The target is cytochrome c from Bacteroidota.

Target sequence: MAFACGGRAENNKPVDSSPKFTQYYNQGEQLYQKYCSNCHQKDGAGLGRVYPPLNVSDYMDNHFNDVICLMRNGKKGELTVNNVNFHQPMPGIPALTDLEIAEIATYIYNTWSHQRGIVEVKEASMILNACPPSE

Starting antibody Fv, numbered sequentially along each chain: VH: QVQLVQSGAEVKKPGSSVKVSCKASGYTSTDYAANWVRQAPGQGLEWMGRIFPHSGNTDYNGKFKGRVTITADKSTSTAYMELSSLRSEDTAVYYCARNKNHRGYILYWGQGTLVTVSS VL: DIVMTQTPLSLPVTPGEPASISCRSSKSVYKGGGIHLLYWYLQKPGQSPQLLIYQASTRASGVPDRFSGSGSGTDFTLKISRVEAEDVGVYYCAQSVQVPNTFGGGTKVEIK

The two are predicted to dock like this:
Amino acid sequence: MAFACGGRAENNKPVDSSPKFTQYYNQGEQLYQKYCSNCHQKDGAGLGRVYPPLNVSDYMDNHFNDVICLMRNGKKGELTVNNVNFHQPMPGIPALTDLEIAEIATYIYNTWSHQRGIVEVKEASMILNACPPSE
Amino acid sequence: QVQLVQSGAEVKKPGSSVKVSCKASGYTSTDYAANWVRQAPGQGLEWMGRIFPHSGNTDYNGKFKGRVTITADKSTSTAYMELSSLRSEDTAVYYCARNKNHRGYILYWGQGTLVTVSS
Amino acid sequence: DIVMTQTPLSLPVTPGEPASISCRSSKSVYKGGGIHLLYWYLQKPGQSPQLLIYQASTRASGVPDRFSGSGSGTDFTLKISRVEAEDVGVYYCAQSVQVPNTFGGGTKVEIK
Repeated sequence: MAFACGGRAENNKPVDSSPKFTQYYNQGEQLYQKYCSNCHQKDGAGLGRVYPPLNVSDYMDNHFNDVICLMRNGKKGELTVNNVNFHQPMPGIPALTDLEIAEIATYIYNTWSHQRGIVEVKEASMILNACPPSE
Repeated sequence: QVQLVQSGAEVKKPGSSVKVSCKASGYTSTDYAANWVRQAPGQGLEWMGRIFPHSGNTDYNGKFKGRVTITADKSTSTAYMELSSLRSEDTAVYYCARNKNHRGYILYWGQGTLVTVSS
Repeated sequence: DIVMTQTPLSLPVTPGEPASISCRSSKSVYKGGGIHLLYWYLQKPGQSPQLLIYQASTRASGVPDRFSGSGSGTDFTLKISRVEAEDVGVYYCAQSVQVPNTFGGGTKVEIK
């Protein structure tokens, strides 16, 4: 357990302890910090009504395939998360590989309130190949 | 409404196996985790393991490792738990319990299946 | 394994009075972002368990507002502001932060 300031409890590691899950989760955390946390914040809370939260998100609960697709393609238009409307466009990140998207998805879907289990690259690739065209 | 309906009660001899089924209806997605939890007579709840149907990945309580196998059939919305090498201590009510979503909390419980292991 | 310790083991109550159940985990159940993966279940006599509280303090749909959960880190409390006869049964806390998921030993609430 890493030391935490003032007796605050440390975040526990994900429940799935397989080597493959651990590799995806740890790499996904690094990628999240690099590409995602500037907007969605380190704690996944988002920012007011500008950037939606990920840490508790009915959109993530109900739109898994869309979350995978928007990492590459971005998202335009209004989005409702937890009964709050967001209209800031999210840019896509076309430089991310299918594996990196799977790793980010494994991280965000197994941190905070989420416990989905691993998102394998084969699953991510199948979803990405079926994404609706942008616009 | 979501309903989880489990297979009926079973009486088994030590050393045999049991396979309990749990069929979901009214569930909008079969991808959410399916857990198995048992309760021995007069005892508390004990988590046995789970399956994530979208990937087929499983997590098991190490207490049961090697004896429990959890599977799912997405086409029939049915989860299964098989417990092998039964002992009298395995006499319990076995519950299937499914998450509402990917948030990791169990909302839906089956009616329970009594498995009695006796010689 | 994370050990979940509940107190008291038995809680006789008078209808209309408050009740309080403590749950202590041997390790933090904090998952980041203000989220604690701590749950409260009620098993009424002869029934399957039912969810009361998830993520330490959020009531499940249809659960009366007399039930409230609080706490953080390793120490959590379920409160019933005014116990009703239908509240009898065994209450369990549980964590889902680590495999294996574990339950507390239970607190039997009964009318005295």

All structures, and all verdicts on whether binding rises, falls or holds, are computed rather than measured.

Problem 1. In CDR-L1, the backbone of VL S28 hydrogen-bonds to target N12. What does VL S28G do?

Solution. The modelled interaction stays about the same, although the variant cannot be placed reliably. A backbone bond may have little need of the serine side chain. The starting design remains the reference, the best so far, on which the next variant is built.

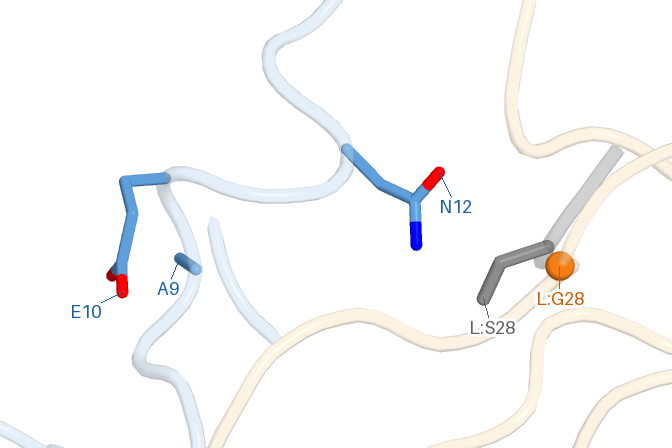
VL S28G near target A9, E10 and N12, with the old side chain gray, the new one orange and target residues blue. Each close-up shows one of several predicted models, with close polar atoms joined by dashes; the text goes by what most predictions agree on, which may be fewer bonds.

Problem 2. VH G104, in CDR-H3, only grazes target S113 and Q115. How does VH G104P fare?

Solution. The modelled interaction gets stronger, making this the reference. Proline packs against target Q115 and may stiffen the loop. VH R50 gains a hydrogen bond to that glutamine and VH R103 meets target S113, though VL K31 loses its backbone bond to target W112.

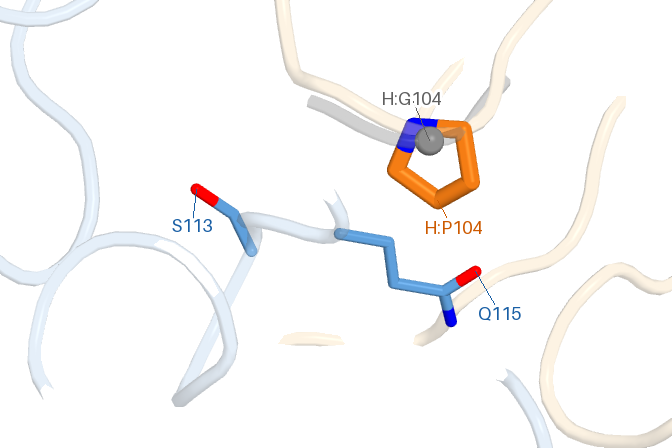
VH G104P beside target S113 and Q115.

Problem 3. In CDR-H3, VH N101 touches and hydrogen-bonds to target D61. VH H102 rests against target Y109 and R116, bonding to R116 and the Q115 backbone. What follows from VH N101V with H102N?

Solution. A much weaker modelled interaction leaves the reference in place. No dependable structure emerges, but valine's side chain cannot hydrogen-bond and probably suits the acidic target D61 poorly.

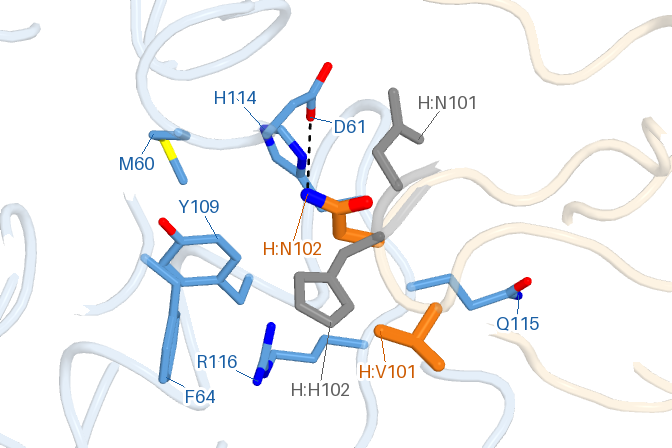
VH N101V and H102N near target D61, Y109, Q115 and R116.

Problem 4. VH R103 salt-bridges target D61 and touches S113, VH P104 lies against target Q115, and VH S55 (CDR-H2) brushes target I118. VL K27 (CDR-L1) has no lasting contact. What about VH S55K, R103I and P104A with VL K27M?

Solution. The modelled interaction weakens sharply, and the variant is dropped. Its geometry is uncertain. Losing arginine's charge and proline's rigidity are plausible causes, though neither is isolated.

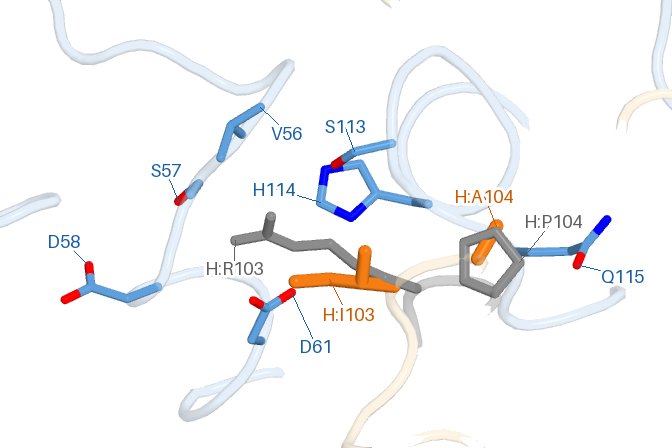
VH R103I and P104A near target D61, S113 and Q115.

Problem 5. VH N101 still bonds to target D61, and VH H102 still contacts target Y109, Q115 and R116. What happens with VH N101K and H102N?

Solution. This pair strengthens the modelled interaction and joins the reference. VH N102 keeps the bonds to target Q115 and R116 and adds one to the D61 backbone. VH K101 only skims target D61 and N62, yet it alone separates this variant from the valine version. A flexible, positive side chain probably fits better near the aspartate.

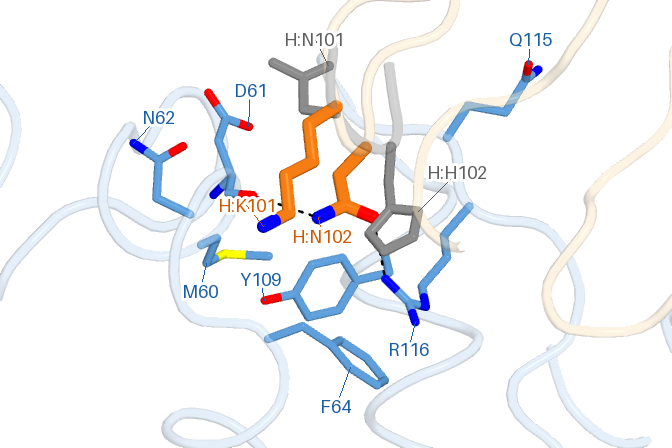
VH N101K and H102N near target D61, N62, Y109 and R116.

Problem 6. VL K31 (CDR-L1) leans on target T111 and W112, while VL V99 (CDR-L3) has no persistent contact in the reference. What do VL K31R and V99I do?

Solution. Both are carried forward, as the modelled interaction gets stronger. Arginine hydrogen-bonds to the backbone of target N12 and N110 and packs against P14 and W112; isoleucine reaches target V15. Arginine's broad, donor-rich tip and isoleucine's extra nonpolar bulk may each contribute.

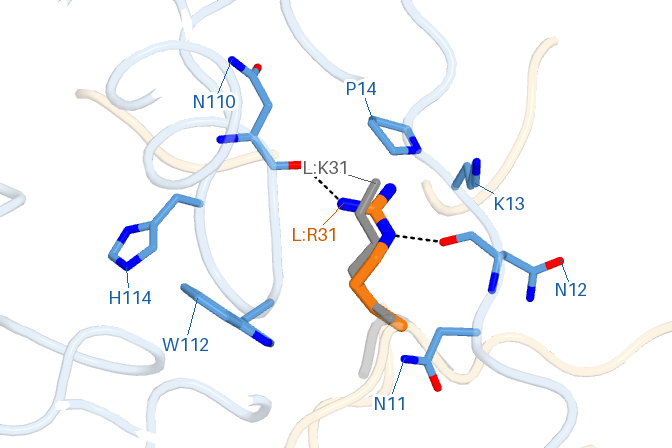
VL K31R among target N12, P14, N110 and W112.

Problem 7. VH F52 (CDR-H2) covers target Q115, R116 and G117, and VL R31 bonds to the backbone of target N12 and N110. How does VH F52P with VL R31V compare?

Solution. The modelled interaction is far weaker, so the reference stands. Proline makes no stable contact, and valine retains only target W112. The salt bridge from VH D31 to target R116 also disappears. Both shorter side chains seem to lack the necessary reach.

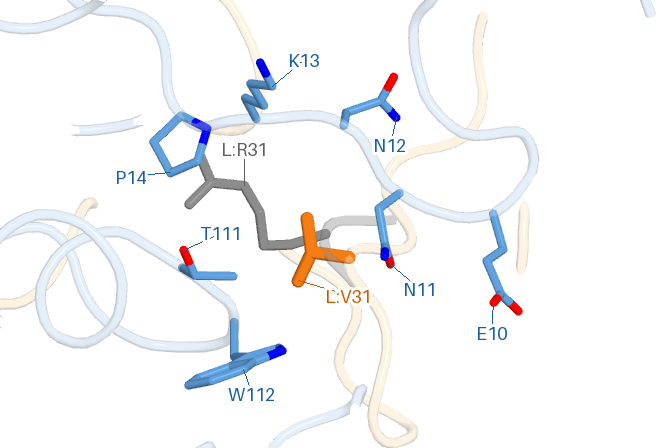
VL R31V near target N12, P14 and W112.

Problem 8. VH F52 and VL R31 have those same contacts. VL L37 (CDR-L1) grazes target W112, and VL Q98 (CDR-L3) bonds to target N12 and touches V15. What comes of VH F52L with VL R31L, L37A and Q98E?

Solution. These mutations greatly weaken the modelled interaction and are discarded. With no trustworthy placement, the cause is unclear, though leucine offers neither an aromatic face nor arginine's hydrogen bonds.

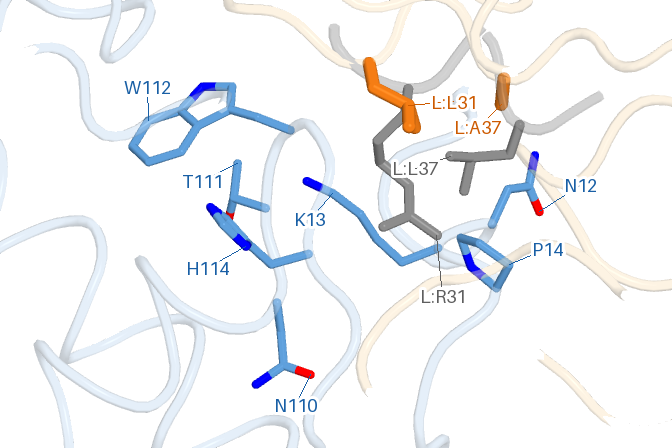
VL R31L and L37A near target N12, N110 and W112.

Problem 9. VH F52 lies over target Q115 to G117. VH Y32 (CDR-H1) and G56 (CDR-H2) lack consistent contacts, and VL V29 (CDR-L1) brushes target N12. What results from VH Y32R, F52Y and G56D with VL V29A?

Solution. A stronger modelled interaction makes this the reference. Tyrosine keeps the packing against target R116 and G117 and hydrogen-bonds to Q115, which loses its bond from VH R50. VH H54 trades a bond to target I118 for one to E123. The other mutated residues gain no contacts, so the hydroxyl is a plausible but unproven contributor.

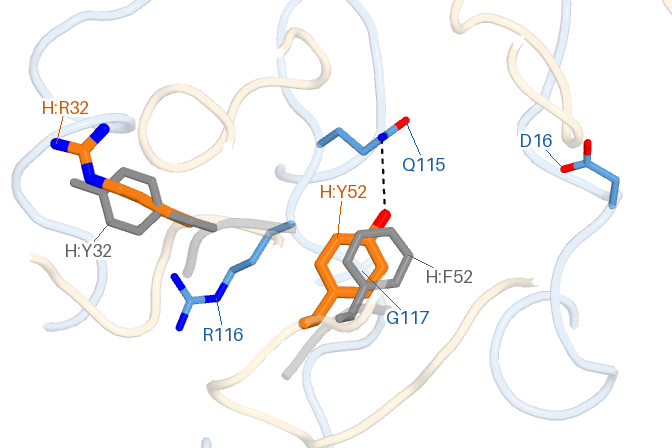
VH F52Y and Y32R with target D16, Q115, R116 and G117.

Problem 10. VH D31 (CDR-H1) and R103 form salt bridges with target R116 and D61, respectively. In CDR-L1, VL G32 skims target N11 and W112, and VL I35 contacts target V56, W112 and S113. What about VH D31P and R103K with VL G32L and I35P?

Solution. The modelled interaction gets weaker, and the reference holds. Lysine preserves the bridge to target D61, and leucine reaches target N11 and D43. However, VH P31 cannot form a salt bridge, and VL P35 keeps only target S113. These losses may outweigh the gains.

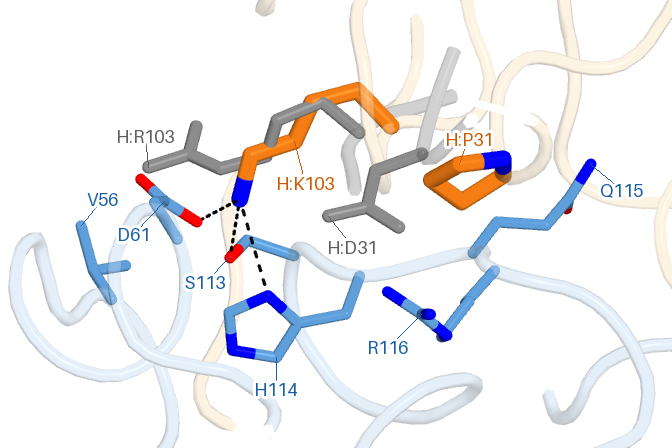
VH R103K and D31P with target D61, S113 and R116.

Problem 11. In CDR-H2, VH S55 and D59 lightly touch target I118 and S17, respectively. VL R31 bonds to target N12 and N110, while VL Q98 now lacks a regular partner. How do VH S55T and D59E with VL R31F and Q98M fare?

Solution. The variant is set aside with a much weaker modelled interaction. Its position on the target is unresolved, but phenylalanine's inability to donate side-chain hydrogen bonds is one possible cause.

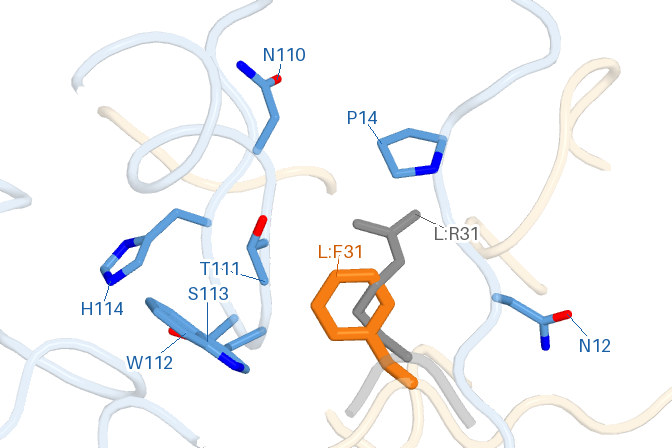
VL R31F, overlaid on the earlier design's pose, near target N12, N110 and W112.

Problem 12. VH P104 packs against target Q115. VL Y30 (CDR-L1) touches target A9 and E10 and bonds through its backbone to target N12. What do VH P104T and VL Y30F do?

Solution. They weaken the modelled interaction and are not kept. Threonine gains a backbone bond to target S113, but VH R103 loses its own to target Q115. Phenylalanine holds target N12 without the A9 and E10 packing. That loss, or a looser CDR-H3, could be responsible.

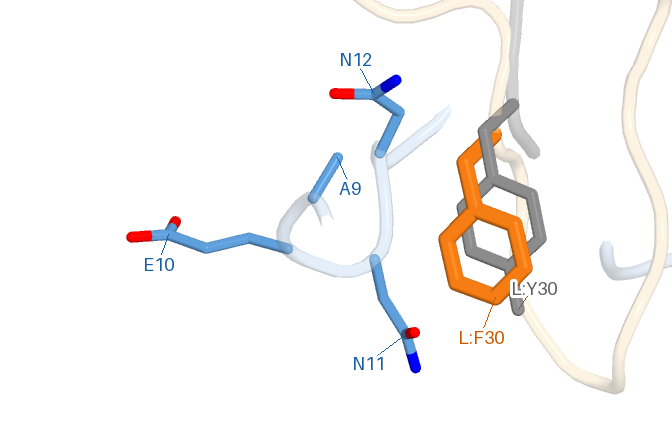
VL Y30F beside target A9, E10 and N12.

Problem 13. VH Y52 hydrogen-bonds to target Q115, and VL R31 to the backbone of target N12 and N110. What follows from VH Y52W with VL R31H?

Solution. The modelled interaction becomes far weaker, leaving the reference unchanged. Tryptophan still packs but lacks tyrosine's bond. Histidine retains target N110 and W112 while losing N12 and P14, perhaps because it is too short to span both target segments.

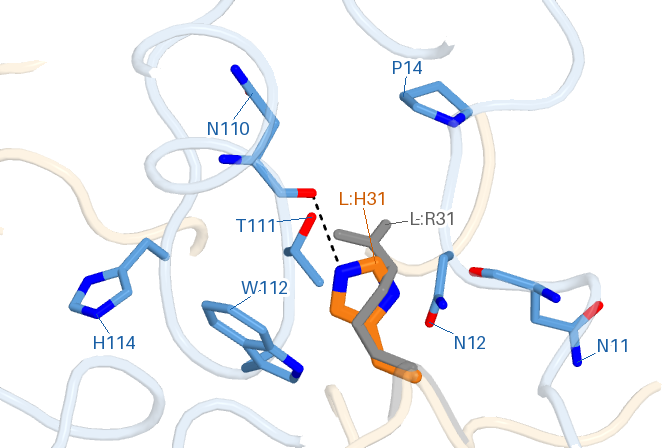
VL R31H among target N12, P14, N110 and W112.

Problem 14. VH K100 (CDR-H3) has no sustained contact, and VL G33 (CDR-L1) just reaches target D43, N55 and W112. What happens with VH K100E and VL G33S?

Solution. The modelled interaction grows stronger, giving a new reference. Serine hydrogen-bonds to the target D43 backbone, and VL R31 gains a bond to the target W112 backbone, possibly steadying CDR-L1. Contacts reveal no role for the glutamate, though an indirect one is possible.

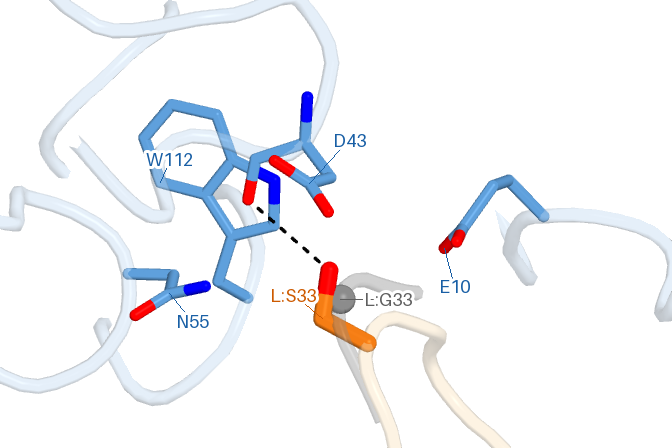
VL G33S near target D43, N55 and W112.

Problem 15. VH N102 bonds to target D61, Q115 and R116 and touches Y109. VL Y30 now lies against target R8 and A9 and bonds to N12. How does VH N102H with VL Y30S compare?

Solution. A far weaker modelled interaction rules the pair out. Histidine packs more widely, reaching target F64, but lacks the R116 bond, and serine loses steady contact. VH H54 also releases target E123. Either mutation could account for the decline.

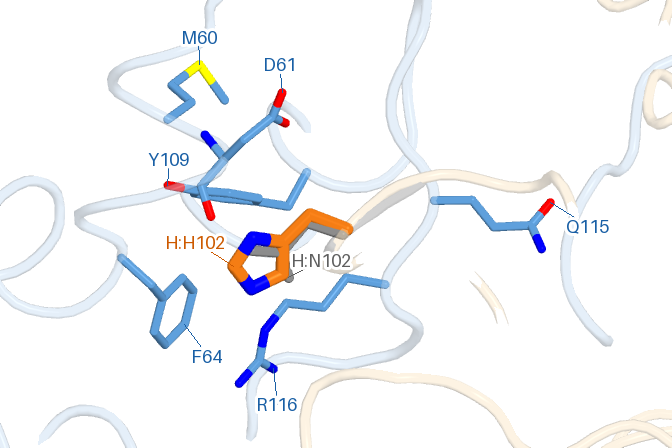
VH N102H near target D61, F64, Y109 and R116.

Problem 16. VH D59 sits near the similarly charged target D16, and VH N102 bonds to target D61, Q115 and R116. What do VH D59S and N102R do?

Solution. The modelled interaction gets much weaker, and the reference stays. Serine removes the like-charge pairing but makes no lasting contact. Arginine packs against target F64, Y109 and R116 without the R116 bond, and VH H54 again loses target E123. Bulk and positive charge beside a target arginine may be unfavorable.

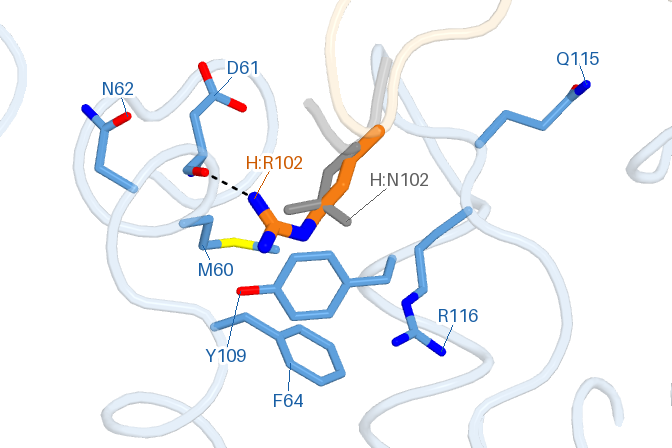
VH N102R near target D61, F64, Y109 and R116.

The best design is the variant from Problem 14, predicted to bind far more strongly than the start. It carries VH Y32R, F52Y, G56D, K100E, N101K, H102N and G104P, with VL V29A, K31R, G33S and V99I.

Final sequence: VH: QVQLVQSGAEVKKPGSSVKVSCKASGYTSTDRAANWVRQAPGQGLEWMGRIYPHSDNTDYNGKFKGRVTITADKSTSTAYMELSSLRSEDTAVYYCARNEKNRPYILYWGQGTLVTVSS VL: DIVMTQTPLSLPVTPGEPASISCRSSKSAYRGSGIHLLYWYLQKPGQSPQLLIYQASTRASGVPDRFSGSGSGTDFTLKISRVEAEDVGVYYCAQSVQIPNTFGGGTKVEIK

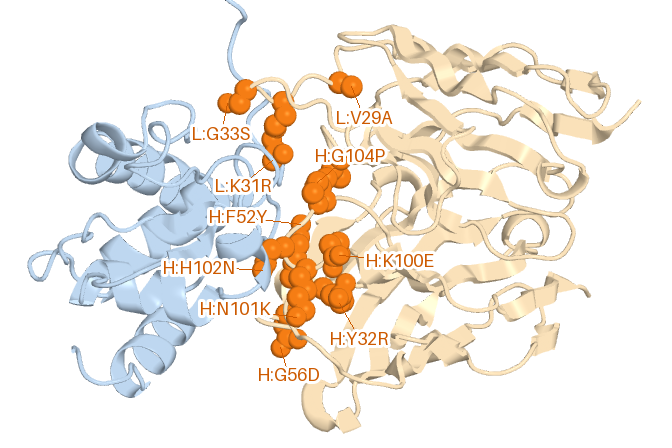
The final complex, with the target pale blue, the binder pale orange and side chains that differ from the start as orange spheres.

The predictions favor a binder that grips target N110 to G117, often through its backbone, with support at D61 and the N-terminal loop. On VH, that means proline at 104, a compact hydrogen-bonding asparagine at 102, lysine over valine at 101, tyrosine at 52, and salt bridges from D31 and R103. On VL, it means arginine at 31 to reach the target backbone, tyrosine at 30 and isoleucine at 35 for packing, and a small polar serine at 33.

The predictions disfavor replacing VL R31, enlarging VH N102, or putting proline, leucine or tryptophan at VH 52. Only the preferences for proline over glycine at VH 104 and lysine over valine at VH 101 are isolated; the rest are inferred from contacts and combined mutations.